Biochemist: The target is a bacterial ASCH domain-containing protein.

Target sequence: MKKYPAISIVSPNGENIARGIKTIEVRSWKPTIDLNTDLVIVENEIFLRGLGQTDPNARAVAIVKIRNIREFTEDDIQAACASYWQEGYYSWELYDIRPLSTKPKVMAKRGIYEVSI

Starting minibinder sequence: QSAIDAVIDAILDIFEADDVKQFSPVQLERFFNQAVASVPSASEELKQKAISNFPEIVEKYRKSKSREEFKAFLRKLLSQ

Backbone model:
Amino acid sequence: MKKYPAISIVSPNGENIARGIKTIEVRSWKPTIDLNTDLVIVENEIFLRGLGQTDPNARAVAIVKIRNIREFTEDDIQAACASYWQEGYYSWELYDIRPLSTKPKVMAKRGIYEVSI
Amino acid sequence: QSAIDAVIDAILDIFEADDVKQFSPVQLERFFNQAVASVPSASEELKQKAISNFPEIVEKYRKSKSREEFKAFLRKLLSQ
């Protein structure tokens, strides 16, 4: 097993990343990991409320890299599979998308965390 | 006051979720309703006030320039 940084995303947007439909991730914050490093996409079915809520039934669905981080724009909505634009968000451009066919079960958390898969 | 604060916190949890921009409209409403409904200190009347005002709350969030502006709106709305 190898250790990776991970982020969680509510279904079906993890699968949308794995399929290459969603090539932009939108967050109000910049990632603390270096560009061009492996990042695991964990898909969870429930919304994780704050204060350390976790989902033990989530699945790792893809490994990606971040090419670039820039301001989120209205032109990004489709590639992000986003519902609307709002000022103050960042677009994380994803590349080197590698689907994980085994979809190993992981404990989903908020923010950037570590998984072993 | 403390019940209102707890409902406000539940609402903020939704809109401050990492991937909130990527929730579908149906998901956003479902998660909002579930979070509000789960506040144990809130009366049914307070929960229904929040739930019934979901569209106005979404619109205000999208137009708010700060967390403080949005919280002030929620406090006024829920205190009526």

Structural biologist: Every structure and binding effect here is a computed prediction, not an experimental finding.

Biochemist: Does the binder mutation K21→Y hurt binding?

Structural biologist: Yes, it is predicted to hurt badly. The binder's loop residue K21 lies against the target's V26, Y84, Q86 and Y89, hydrogen-bonding to the last three and pairing backbones with S83. With tyrosine there, no reliable binding arrangement emerges. Its large ring may not fit among those side chains.

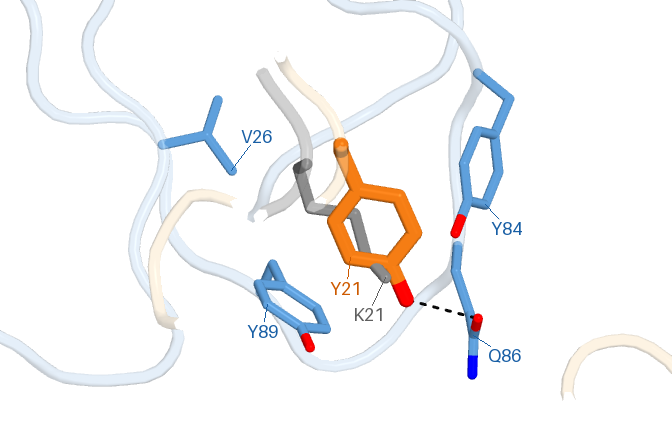
K21→Y beside target V26, Y84, Q86 and Y89, with the old side chain gray, the new one orange and target residues blue. Only one of the repeated predictions is pictured each time, with dashes for its possible hydrogen bonds; the description keeps to bonds found in a majority of the models.

Biochemist: With I14→L, A17→L and F23→L together, is the binder stronger or weaker?

Structural biologist: Much weaker, by prediction. Binder I14 in the first helix and A17 and F23 in the following loop all rest against target F47, and F23 also meets target V10. With the leucines, the placement becomes uncertain. Hydrophobicity alone seems insufficient here, though no single mutation can be blamed.

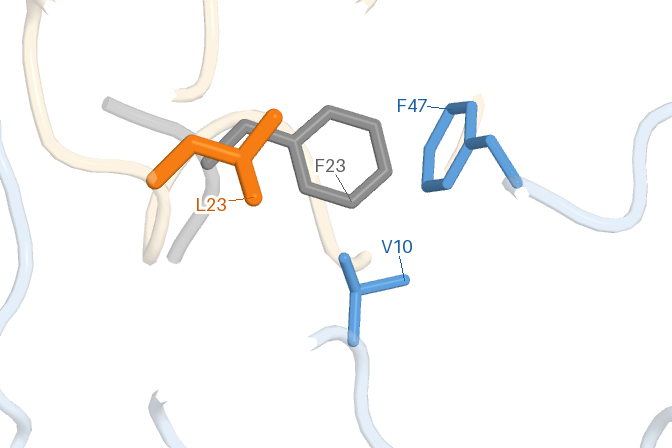
F23→L with target V10 and F47.

Biochemist: Verdict on Q22→Y?

Structural biologist: Strongly detrimental in the model. Binder Q22, in that same loop, nestles against target V26 and A82 and hydrogen-bonds to the target's K22, E25 and V26 backbone. The variant has no dependable docking. An amide both donates and accepts hydrogen bonds, and a bulky ring probably cannot reproduce that network.

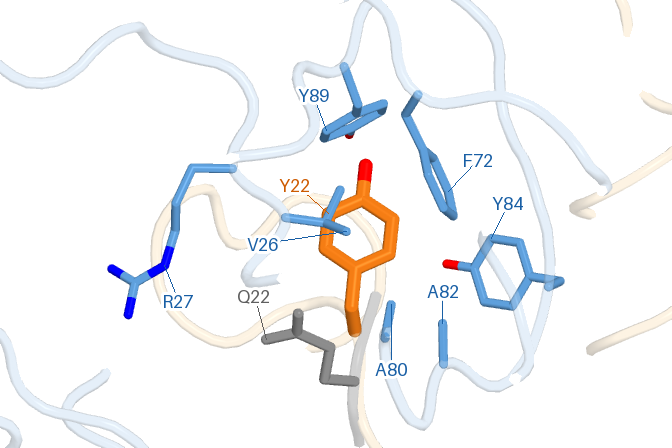
Q22→Y among target residues including V26, A82 and Y84.

Biochemist: Is binding enhanced by I14→F?

Structural biologist: No, predicted binding is diminished. The new ring still touches target F47, but binder D13 trades its salt bridge with target R49 for one with R110, and binder K21 loses its hydrogen bond to target Y89. The extra bulk may shift the first helix.

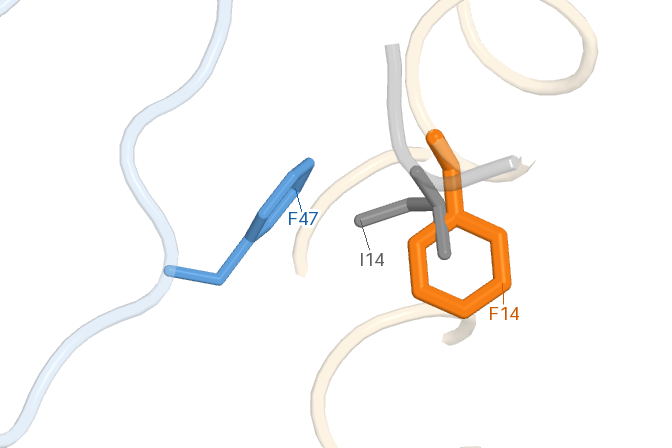
I14→F next to target F47.

Biochemist: Do D18→I, V20→L and S24→Q together do anything to binding?

Structural biologist: Yes, they are expected to weaken it greatly. Binder D18 forms a salt bridge with target R27 and hydrogen-bonds to W29 and the G111 backbone, while its loop neighbors V20 and S24 only graze the target. The variant cannot be placed with confidence. Isoleucine lacks the carboxylate for those bonds, making it a plausible but unproven culprit.

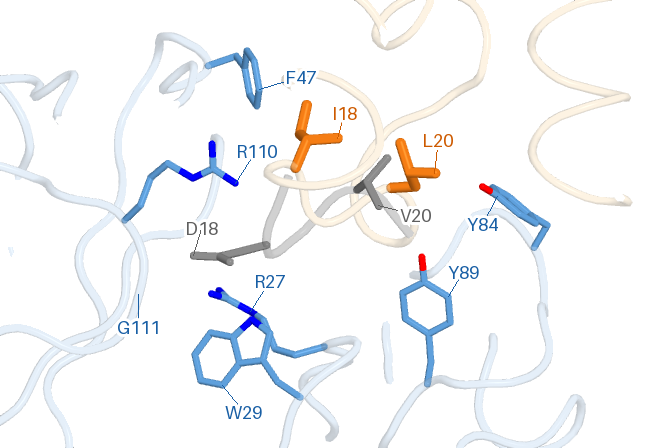
D18→I and V20→L laid onto the earlier design's pose, near target R27, W29, Y84 and Y89.

Biochemist: Is E16→R bad news for binding?

Structural biologist: Neither good nor bad, according to the prediction. This first-helix residue hydrogen-bonds to target R110 through its backbone before and after, which may explain why reversing its charge is tolerated. Binder D18 gains a salt bridge with R110 without clear benefit, so the starting design remains the running best.

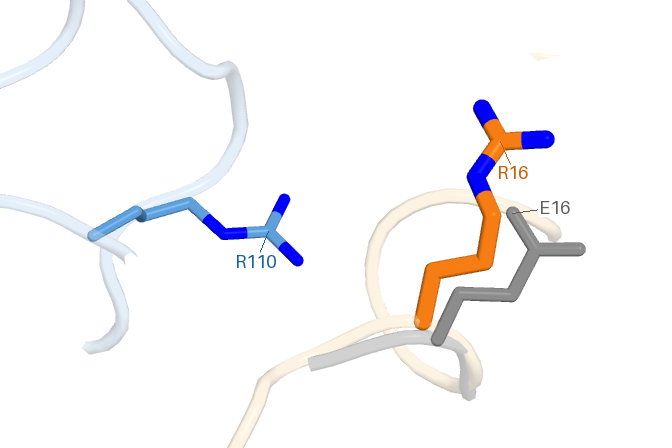
E16→R beside target R110.

Biochemist: Does combining A17→R and D19→S hurt binding?

Structural biologist: Yes, severely, as modelled. In the binder's loop, A17 sits against target F47, while D19 touches target I9 and hydrogen-bonds to the V10 backbone. No trustworthy complex emerges after the change. A long, charged arginine may suit the aromatic contact poorly, but the serine could contribute too.

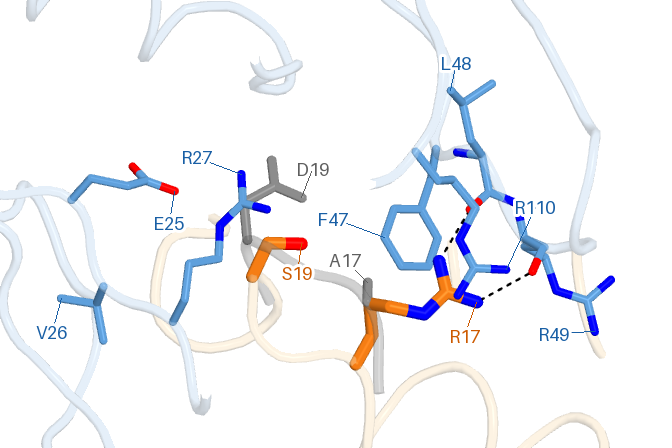
A17→R and D19→S near target residues including R27, F47 and R49.

Biochemist: Would I14→V with F31→I make a stronger or weaker binder?

Structural biologist: Weaker, in the prediction. Both positions still touch target F47, but position 31, in the binder's second helix, no longer reaches target V10. Binder D18 also loses its salt bridge with target R27, and new hydrogen bonds from binder D18 and R30 apparently don't compensate. Isoleucine may be too short to span the patch, though the two mutations aren't separated.

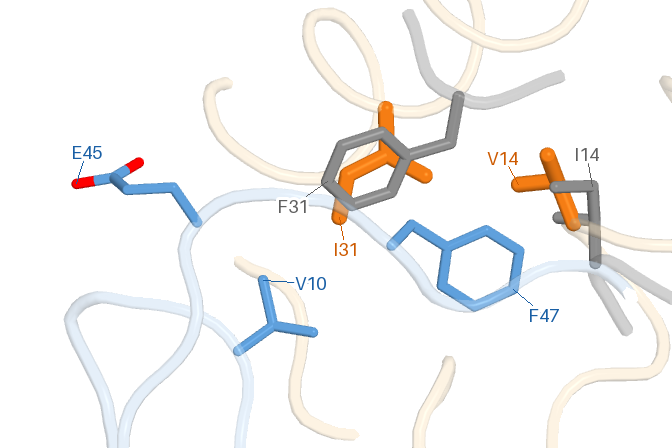
F31→I and I14→V with target V10, E45 and F47.

Biochemist: Verdict on Y61→N plus R62→Y?

Structural biologist: Predicted to be beneficial. In the binder's third helix, N61 keeps the backbone hydrogen bond to target Q86 but gives up the tyrosine's side-chain contacts with Q86 and Y89. Y62 takes over the arginine's place against target Y84, perhaps a better aromatic match. Elsewhere, binder D18 gains a salt bridge with target R110 and binder K21 loses its bond to Y89. These contacts don't clearly explain the gain, but the pair becomes the running best.

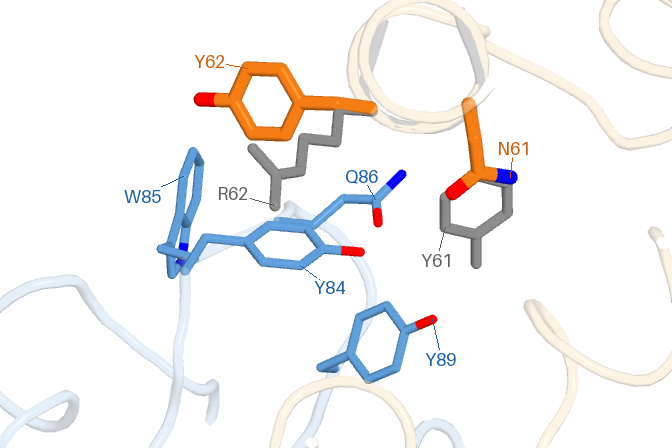
Y61→N and R62→Y beside target Y84, W85, Q86 and Y89.

Biochemist: On that new background, is binding enhanced by K21→P?

Structural biologist: Yes, the model has it enhanced. Proline gives up lysine's hydrogen bonds to target Y84 and Q86, but keeps the backbone pairing with S83 and settles against F72, Y84 and Y89. Nearby, the binder's A17 backbone now bonds to target Y89, and binder D18 pairs backbones with target S28 while losing contact with R27 and R110. A compact ring plausibly fits this aromatic pocket where tyrosine seemed too large, and it may stiffen the loop. P21 joins the running best.

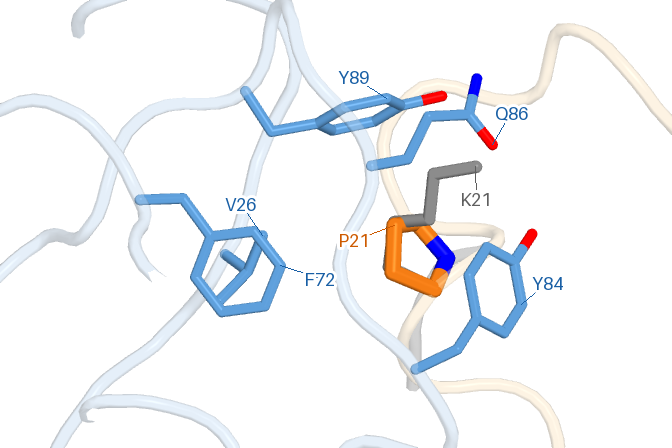
K21→P with target V26, F72, Y84, Q86 and Y89.

Biochemist: Does I4→V do anything at all?

Structural biologist: Not really; it is computed to be neutral. Neither residue at this early position in the binder's first helix makes lasting contact with the target. I4 stays.

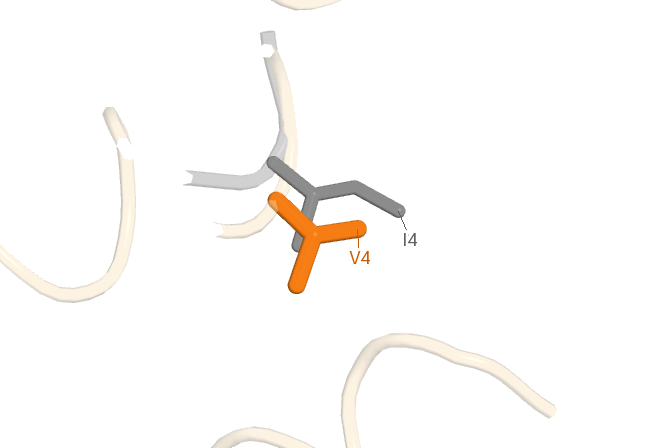
I4→V, with no target residue close enough to be drawn.

Biochemist: Is R75→K bad news?

Structural biologist: Neither good nor bad for predicted binding. The mutation preserves a positive charge in the binder's fourth helix, and neither side chain steadily engages the target. R75 stays.

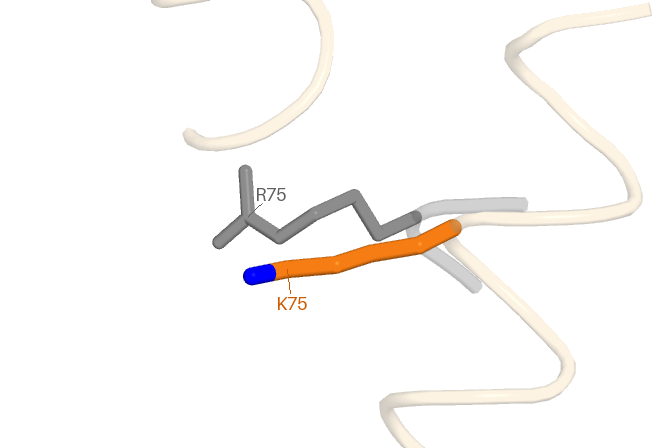
R75→K, with no target residue near enough to appear.

Biochemist: Do D18→S, Q22→M and R30→Y together hurt binding?

Structural biologist: Yes, the predicted damage is large. Binder D18 hydrogen-bonds to target W29, Q22 holds the target's K22, E25 and V26, and second-helix R30 merely brushes target E45. The variant finds no convincing position. Methionine cannot replace the amide's hydrogen bonds, which fits the result with tyrosine at 22, although the other mutations may share responsibility.

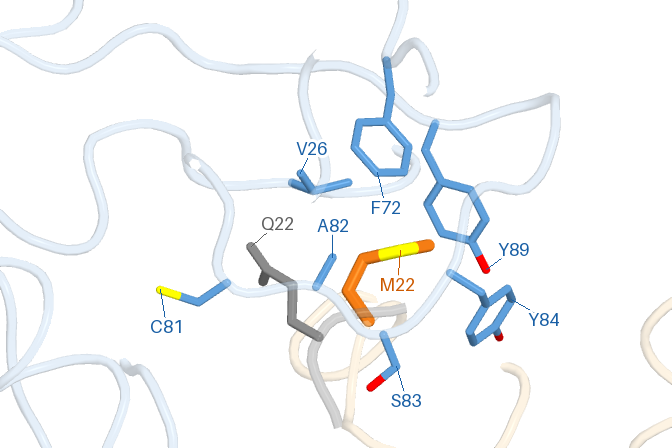
Q22→M among target residues including V26, A82 and Y84.

Biochemist: With A3→P, I14→V and A37→D, stronger or weaker?

Structural biologist: Stronger, the model predicts, and all three enter the running best. Binder positions 3 and 37, in the first and second helices, have no steady target contact before or after. V14 still touches target F47, and binder Q34 now lies against F47 and hydrogen-bonds to its backbone. The smaller valine might let the helices close around that residue, but it also appeared in the weaker variant with F31→I, and nothing isolates its effect.

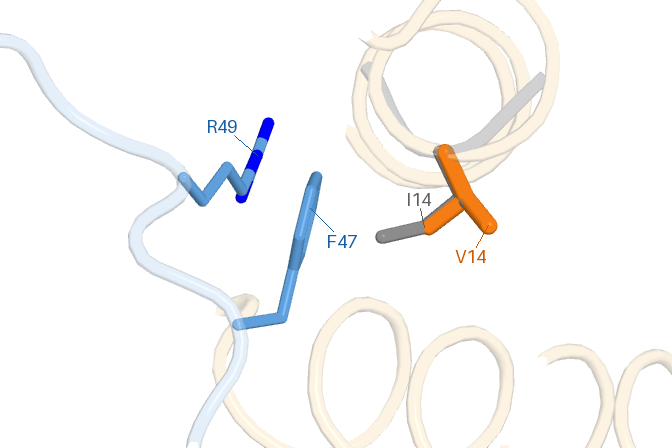
I14→V near target F47 and R49.

Biochemist: Verdict on D19→Q?

Structural biologist: Neutral, as predicted. Glutamine keeps this loop position against target R27 and adds hydrogen bonds to the target backbone at S8 and V10. However, binder P21 loses target Y84 and binder Q34 loses target F47. Gains and losses may cancel, and D19 stays.

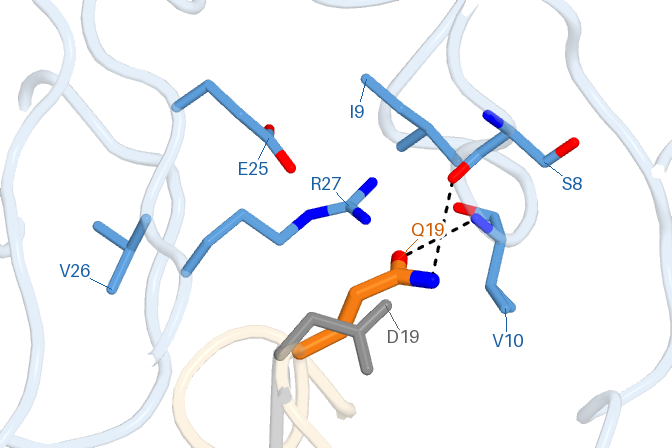
D19→Q with target residues including S8, V10 and R27.

Biochemist: Is binding enhanced by A17→Q with V20→S?

Structural biologist: No, it is expected to be greatly diminished. Binder A17 touches target F47 and bonds through its backbone to Y89, while V20 skims target Y84, Q86 and Y89. The variant's docking is unreliable. Every larger residue at 17 has come with a steep loss, suggesting tight space, but always alongside other mutations.

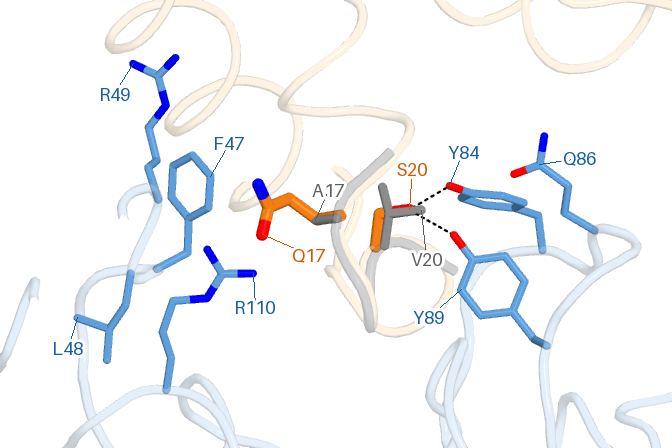
A17→Q and V20→S near target residues including F47, Y84 and Y89.

Biochemist: Do V14→I and F31→R together do anything to binding?

Structural biologist: Yes, they weaken it sharply in the prediction. The restored I14 no longer holds target F47. R31 still meets target V10 and F47 but loses the phenylalanine's contact with I46. Binder F23 also slips off target V10, and Q34 loses its bond to the F47 backbone. Since earlier running bests carried isoleucine at 14, a charge in this hydrophobic patch is the likelier cause.

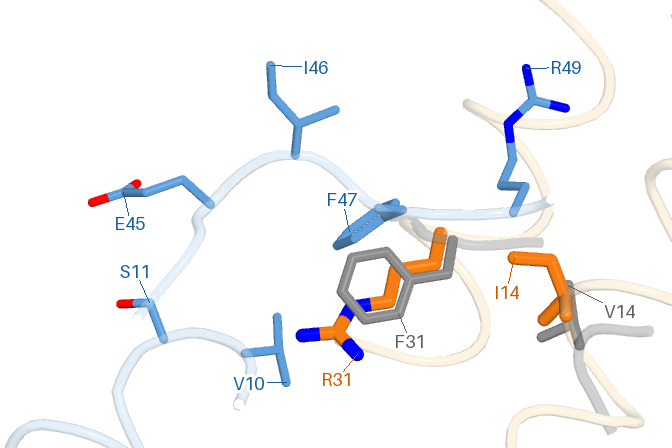
F31→R and V14→I with target residues including V10, I46 and F47.

Biochemist: Is R30→A with Q34→Y bad news?

Structural biologist: Yes, very bad news for modelled binding. In the binder's second helix, A30 drops the arginine's slight contact with target E45. Y34 leaves target F47 to lie against G50 and L51, hydrogen-bonding to the G50 backbone. Meanwhile, binder V14 and A17 lose F47, and binder D13 no longer rests against target R49. The tyrosine may pry the first helix away from this target loop, though the mutations aren't separated.

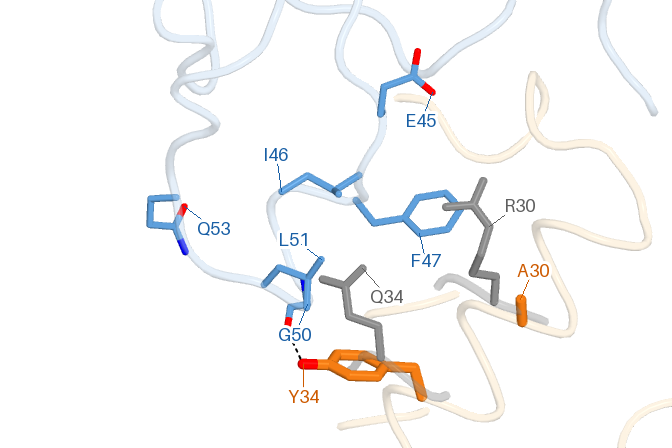
Q34→Y and R30→A near target residues including E45, F47, G50 and L51.

Biochemist: Which design is best overall?

Structural biologist: The one carrying A3→P, I14→V, K21→P, A37→D, Y61→N and R62→Y. It is predicted to bind far better than the start, with a confidently modelled interface, although N61 and Y62 no longer figure among its steady contacts.

Final sequence: QSPIDAVIDAILDVFEADDVPQFSPVQLERFFNQAVDSVPSASEELKQKAISNFPEIVEKNYKSKSREEFKAFLRKLLSQ

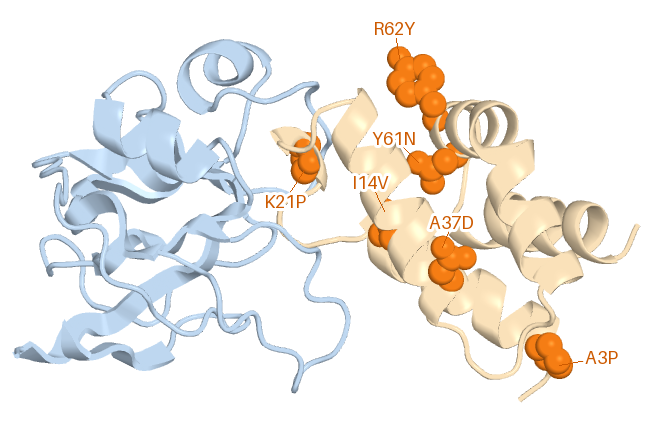
The final complex, with the target pale blue, the binder pale orange and side chains that differ from the start as orange spheres.

Biochemist: What does this target want from a binder?

Structural biologist: The predictions favor a close hydrophobic fit around target F47 and neighboring V10 and I46. That means phenylalanines at binder positions 23 and 31, a modest branched side chain at 14 and alanine at 17, with Q34 bonding to the F47 backbone.

In the binder's loop, they favor a compact proline at 21 against target F72, Y84 and Y89, glutamine at 22 for the target's K22, E25 and V26, and aspartate at 18 for target S28 and W29. At the edges, binder D13 and S38 engage target R49, and binder Q27 bonds to the target's S11 backbone, though those positions are never varied. Binder positions 4, 16, 19 and 75 tolerate the substitutions tried singly.

The predictions disfavor large aromatics at 14, 21 and 22. Less certainly, because the mutations come in groups, they disfavor enlarging 17 or 34, removing the carboxylate at 18, and replacing the ring at 23 or 31, especially with a charge at 31.